# Nanobody mutations against a bacterial replication protein

The nanobody covers a surface of a bacterial replication protein made up of helices, strands and loops, where charged and hydrophobic side chains lie close together.

Target sequence: MTHRTKVVPNDKQALLDGKNYEMYNLDLMRKVFPRIIAEHDTAHNRVQRKPQIRDVIALYFYLLSYVDGKHTREDGTKSDRFGASFPSHEKISADLGIAAKRIKPLVDVLEANGLVRTKLKWNGKWYYVSFCPRITDEGYLVNADGEKVVPDNFMYLAR

Starting nanobody sequence: QVQLVESGGGLVQAGGSLRLSCAASGFTDDIYLMAWYRQAPGKEREWVAAITVSWGTTRYADSVKGRFTISRDNAKNTVYLQMNSLKPEDTAVYYCNVRLSYFSTRGNNYWGQGTQVTVSA

Computed backbone of the complex, before any changes:
Amino acid sequence: MTHRTKVVPNDKQALLDGKNYEMYNLDLMRKVFPRIIAEHDTAHNRVQRKPQIRDVIALYFYLLSYVDGKHTREDGTKSDRFGASFPSHEKISADLGIAAKRIKPLVDVLEANGLVRTKLKWNGKWYYVSFCPRITDEGYLVNADGEKVVPDNFMYLAR
Amino acid sequence: QVQLVESGGGLVQAGGSLRLSCAASGFTDDIYLMAWYRQAPGKEREWVAAITVSWGTTRYADSVKGRFTISRDNAKNTVYLQMNSLKPEDTAVYYCNVRLSYFSTRGNNYWGQGTQVTVSA
């Protein structure tokens, strides 16, 4: 008679079975964010006090974790909440330890790179998060028209 | 359908001031950013100032900092450029630029026809 302790596997299937996950394009971490960091560092190569650009990665994945995943409503029509994330700046600041004043410039960088769209709604700000279905070898998003999303360099300036 | 109407250009002596306006109408997609660019004869178009629609964050080219101020009317899609302490080097055609969200299914970059600013010595 063998003695057993129940073990919950710590593998990919267990995550999928738990249904508390989100997918993202792997080239975000492999290509897009490294390019953003490099461009930001180039734009600030002489600044004594650099903004913490790497927090843009935390902010993106935080917003992604709150994205509404329902593509259609129960009646079959498209949901306007699909792809939207709406945490308050206070909640973002508390959860990520990012000073509230830094959230706007970080969102500006995300938006300039096509990673989010901000929209003012009656109940606050909504962030539509790109799942980045098409990414170039150089780490640029491609929009629905097939155009490469190249950020304006001035969007990296911390002023 | 979409329209960018610039105004406020003119002839001014060095040290003077002008205020440019750009009214944007007919846009159904989200505007992400409004900006001013300029082009002097024989030179490439250069960025002057930008303001984000969501946050109102302003950014300026080094050549105009402290002299130019970009602002936006929150109730309208109208952007302004207050130009003070003008120099002959500021002589150019000034263009209004509207950028739509990259989530738009249309081209995201729109230009006005420009307004001439001439600064005499």

All structures here are computed, and every gain, loss or lack of change is an estimate rather than a measurement. Numbering runs sequentially along each chain, not by an antibody scheme. Residues belong to the nanobody unless marked as the target's.

1. T105S with G107R, both in CDR3, is expected to help relative to the starting design. T105 only grazes the target, whereas serine hydrogen-bonds to and rests against target E147. R107 gives up a backbone hydrogen bond to target D145 and just brushes E147. F103 also gains contacts on this loop, which may help offset the loss of both D30 salt bridges. Both mutations are kept.

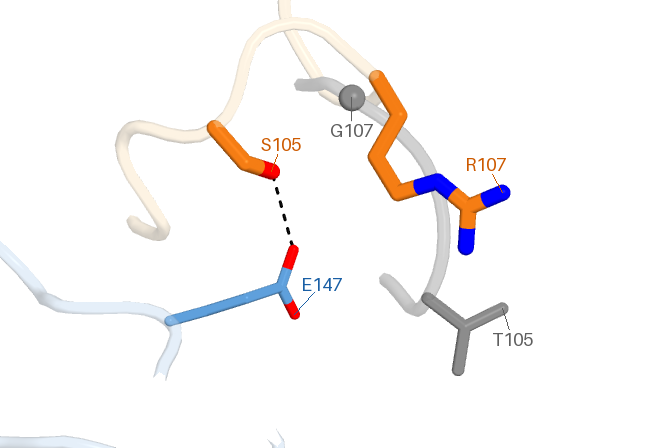
T105S and G107R near target E147, with old side chains gray, new ones orange and target residues blue. Throughout, dashed lines are the polar contacts of just the one model drawn; the text follows the consensus of the predictions, so the two can differ.

2. R59F and F103T are expected to hurt badly compared with the best design so far. In CDR2, R59 makes a salt bridge to target D108 and hydrogen bonds to the target backbone; phenylalanine offers only packing. T103 hydrogen-bonds to target R117 but loses the ring's contacts with target N143, E147 and V149. Either loss could matter, and the pair is dropped.

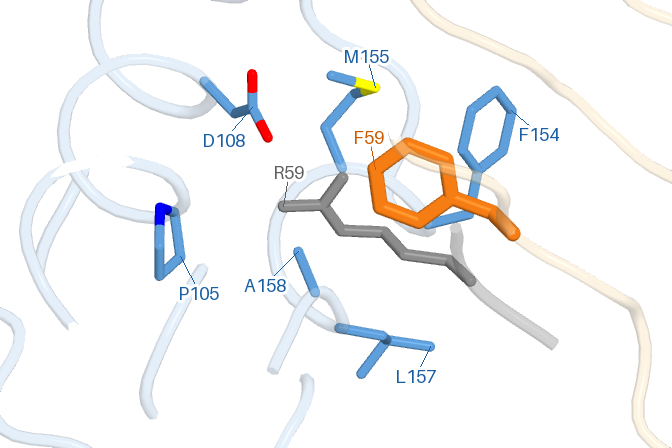
R59F near target D108, F154 and M155.

3. Combining R59V, F103W and R106K is expected to help. The pose shifts: valine lies against target F154 and A158, tryptophan spreads over target V116, R117 and Y128 to S130, and K106 gains a backbone hydrogen bond to target D145. The polar bonds of R59 thus appear dispensable in this setting. All three carry forward.

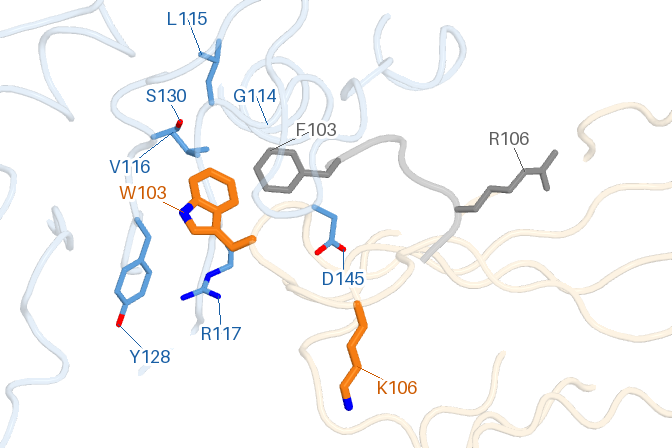
F103W and R106K near target V116, R117, Y128 and D145.

4. D30N, L33I and S101T together are expected to hurt severely, and are discarded. Beforehand, D30 in CDR1 pairs with target K119, L33 skims target D152 and F154, and S101 meets target R117. The mutant cannot be placed reliably, so its contacts offer no explanation.

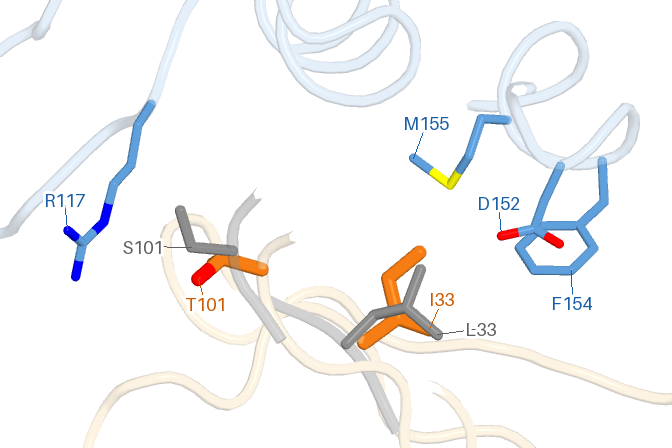
L33I and S101T with target R117, D152 and F154.

5. Pairing V59I with Y102N is expected to hurt. Isoleucine still finds hydrophobic partners, but N102 loses the tyrosine's hold on target A112, G114 and V149. That lost packing seems the likelier cause, though neither mutation is tried alone. Design 3 stands.

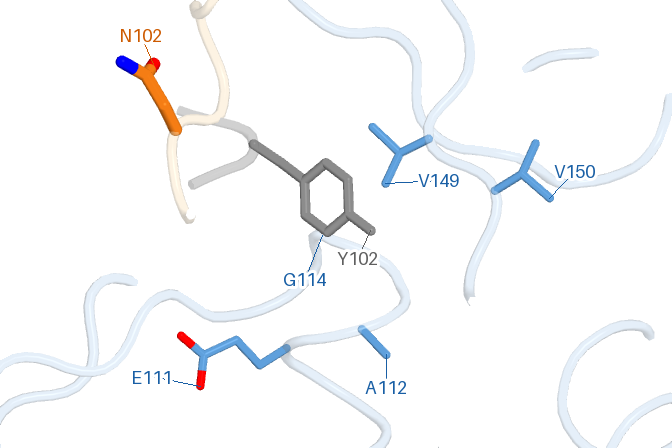
Y102N near target A112, G114 and V149.

6. L33V plus Y102A is expected to hurt greatly. Valine settles against target F154, but alanine keeps only target A112 of the tyrosine's partners. A methyl group probably covers too little of this patch. Neither is kept.

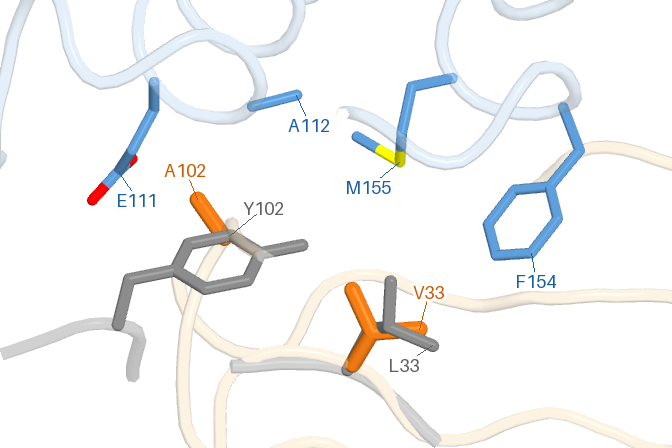
Y102A and L33V near target A112 and F154.

7. L33P and Y102N are expected to hurt heavily, and are set aside. No dependable pose emerges to compare with the old contacts. Proline restricts the backbone and could distort the end of CDR1, but that is conjecture.

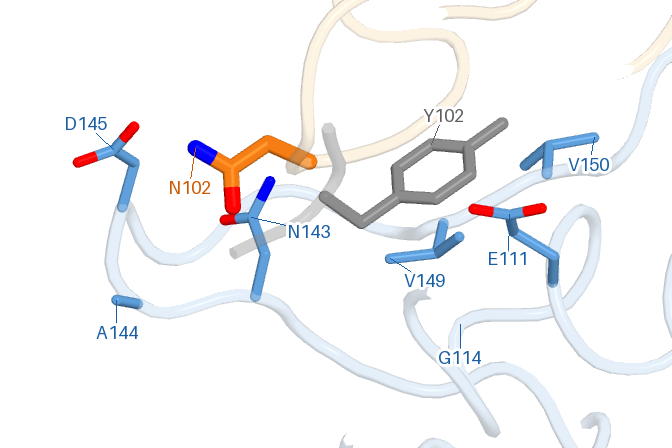
Y102N with target G114, N143 and V149.

8. Introducing D30V, W55T and K106H is expected to hurt sharply. W55 in CDR2 nestles among target H89, K104, V107, T118, K125 and Y127, while threonine reaches only target K104 and D108. V30 loses the salt bridge, and H106 preserves its backbone bond. New hydrogen bonds apparently cannot make up for the missing ring and charge, and design 3 stays.

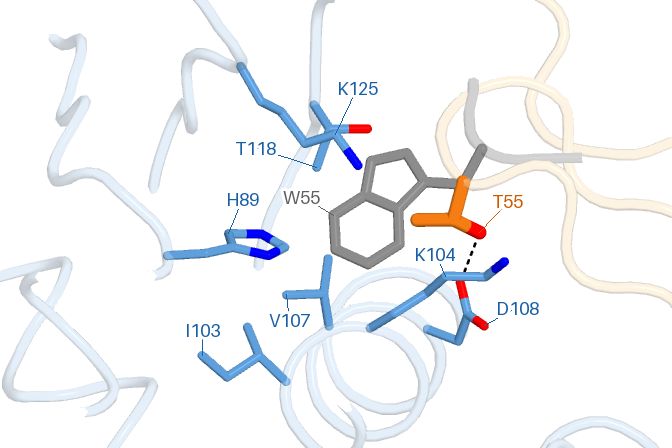
W55T among target H89, K104, V107, D108 and K125.

9. D30R, R99S and Y102A are expected to hurt a great deal. Salt bridges from D30 to target K119 and from R99 to target D152 both vanish, and A102 touches only target E111. Losing two complementary charge pairs along with the ring plausibly explains the drop. None is retained.

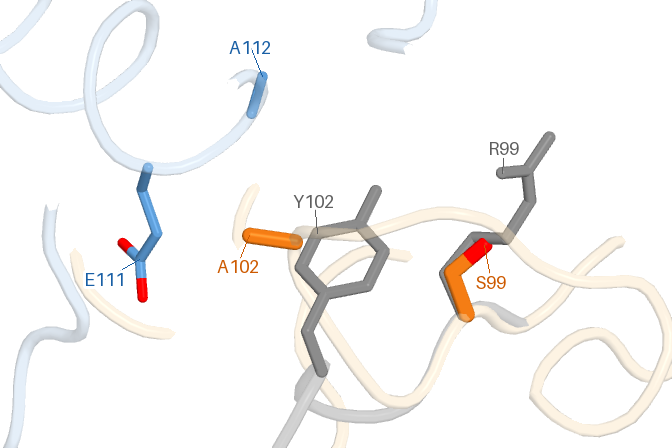
Y102A and R99S with target E111 and A112.

10. The trio D30N, Y102N and S105N is expected to hurt. N30 and N102 make no lasting contact, and position 105 remains at the margin. The cost probably comes from losing the salt bridge to target K119 and the tyrosine's packing. These mutations are dropped.

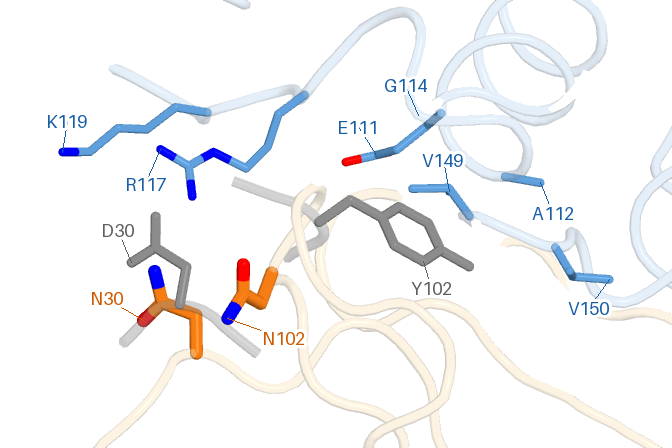
Y102N and D30N near target G114, K119 and V149.

11. A50L, S101Y and W103R are expected to hurt severely, and go no further. They enlarge two small residues that sit against target F154 and R117, and replace a broadly packed ring with a charge. Crowding is possible, but the modelled pose is too uncertain to show it.

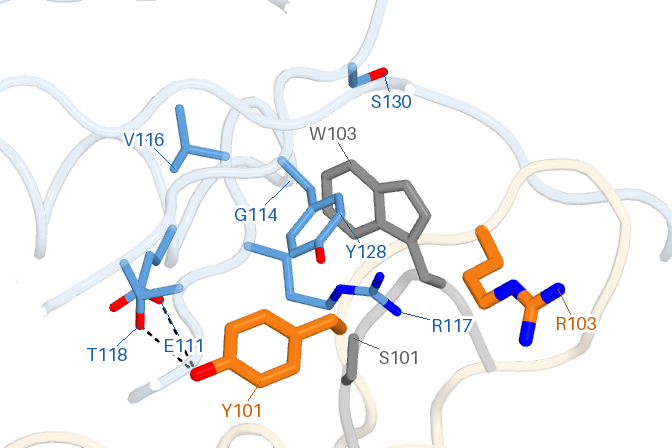
W103R and S101Y with target V116, R117 and Y128.

12. Making Y32Q, S101M and S105T is expected to hurt. Glutamine loses the ring's packing against target E111, which M101 now contacts in place of target R117; T105 stays peripheral. New hydrogen bonds from T52 and S54 do not seem to compensate, so design 3 remains the best design so far.

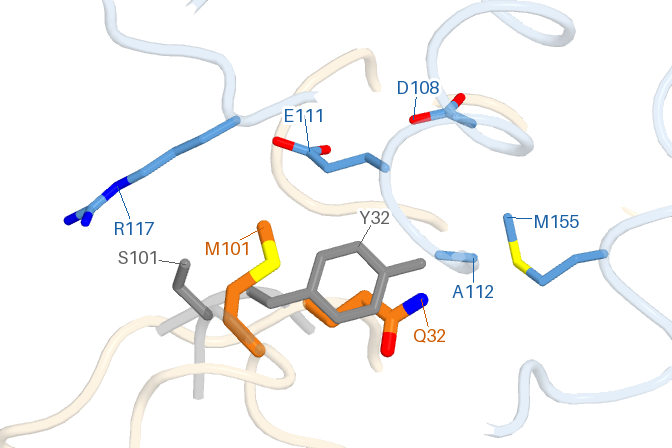
Y32Q and S101M near target E111, R117 and M155.

13. Y32W with W55F is expected to make little difference. W32 keeps target E111 and adds target A112 and M155, while F55 holds most of the tryptophan's partners. Set beside design 8, this suggests that an aromatic ring at 55 matters more than which ring it is. The pair is not adopted.

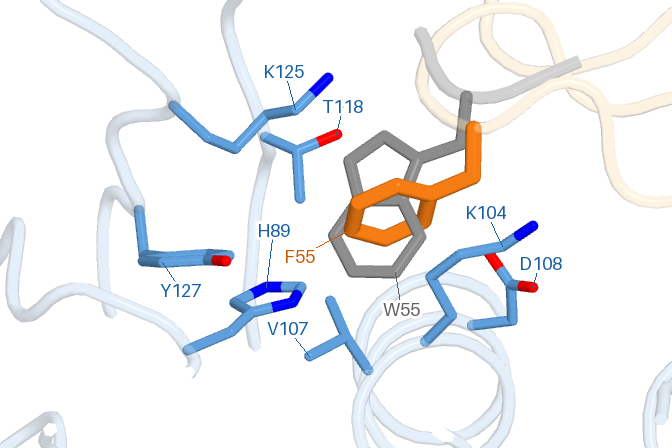
W55F among target H89, K104, V107 and K125.

14. Y102Q, S104R and S105A are expected neither to help nor to hurt. Q102 still touches target V149 and adds a backbone hydrogen bond to target N143; A105 gains one to target D145, and R104 stays marginal. Tyrosine therefore looks replaceable, perhaps when other bonds secure CDR3. Design 3 is retained.

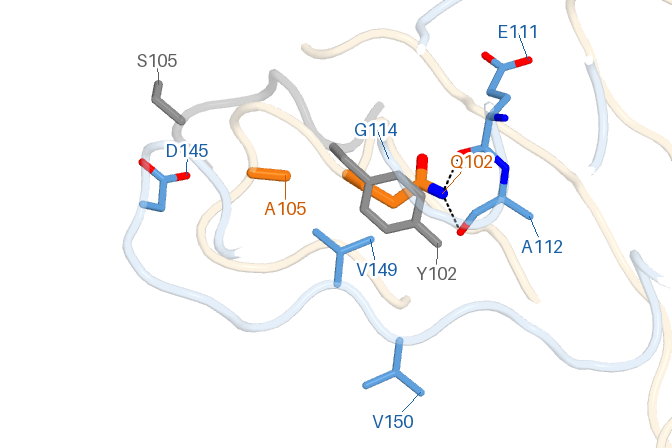
Y102Q and S105A near target D145 and V149.

15. Y32I and S54R are expected to hurt badly, and are discarded. Both positions keep their partners, target E111 and T118 respectively, so their own contacts do not explain the result. Neighbouring W55 loses target T118 and Y127, hinting that the long arginine disturbs its seating.

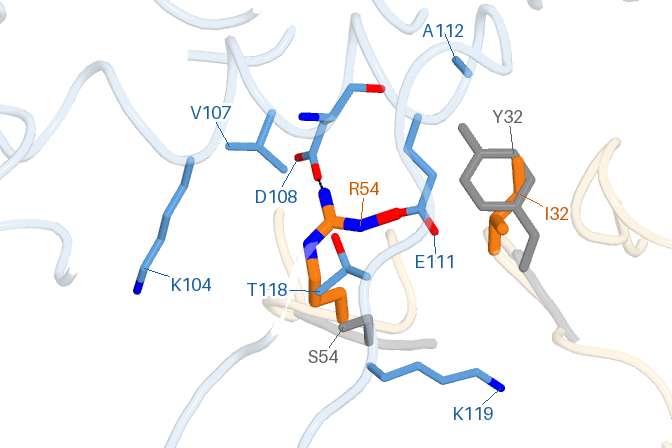
S54R and Y32I near target E111 and T118.

16. D30E together with L33R is expected to help. Glutamate preserves the salt bridge to target K119. Where leucine hardly reaches the target, arginine pairs with target D152 and lies against target F154, a plausible source of the gain, though not an isolated one. W103 also leaves target V116 and R117. Both mutations carry forward.

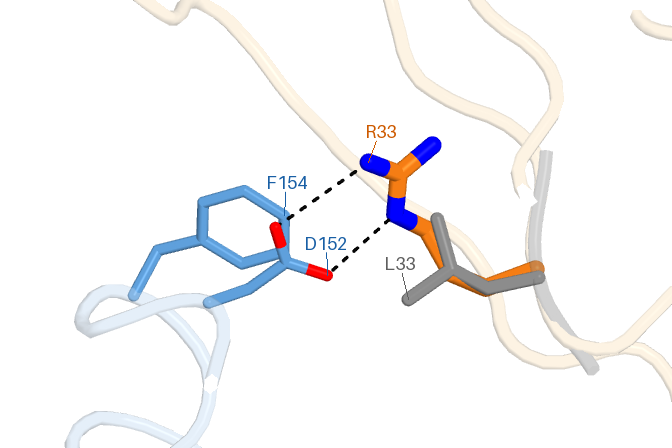
L33R beside target D152 and F154.

17. V59R and Y102I are expected to hurt. Arginine restores the salt bridge to target D108 and bonds to the target backbone, but I102 keeps only target V149, losing G114, and E30 parts from target K119. These losses may outweigh the recovered bonds, and neither mutation is kept.

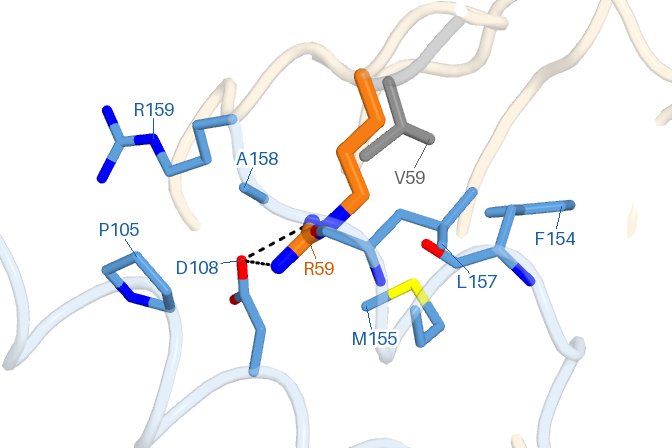
V59R near target D108, F154 and L157.

The best design overall is design 16, whose predicted binding is far better than that of the starting nanobody, with a confidently modelled interface. It carries D30E, L33R, R59V, F103W, T105S, R106K and G107R.

Final sequence: QVQLVESGGGLVQAGGSLRLSCAASGFTDEIYRMAWYRQAPGKEREWVAAITVSWGTTVYADSVKGRFTISRDNAKNTVYLQMNSLKPEDTAVYYCNVRLSYWSSKRNNYWGQGTQVTVSA

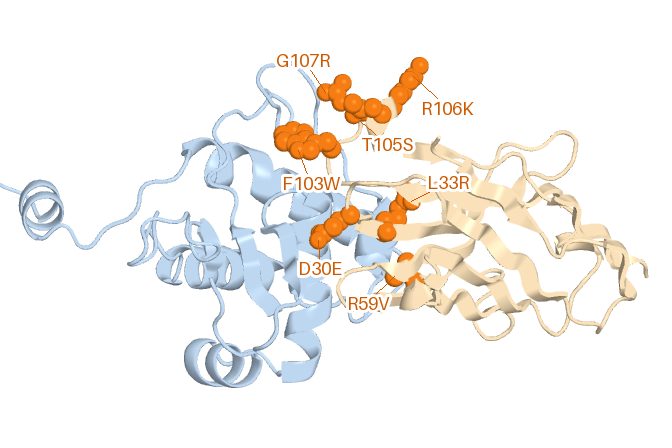
The final complex, with the target pale blue, the nanobody pale orange and side chains that differ from the start as orange spheres.

The predictions favor matched charges: an acid at 30 for target K119, and arginines at 33 and 99 for target D152. They favor an aromatic ring at 55, among target H89, K104, V107 and K125, and hydrophobic packing around target F154, supplied by W47, A50 and V59. In CDR3, the preferred design lays rings at 102 and 103 against target V149, while serines at 104 and 105 hydrogen-bond to the same loop and R107 pairs with target E147.

Changes to avoid include removing the acid at 30, putting short side chains at 55, 99 or 102, losing the ring at 32 or 103, placing proline at 33, and enlarging 50, 54 or 101. Each of these occurs only alongside other mutations, so its individual cost remains an inference.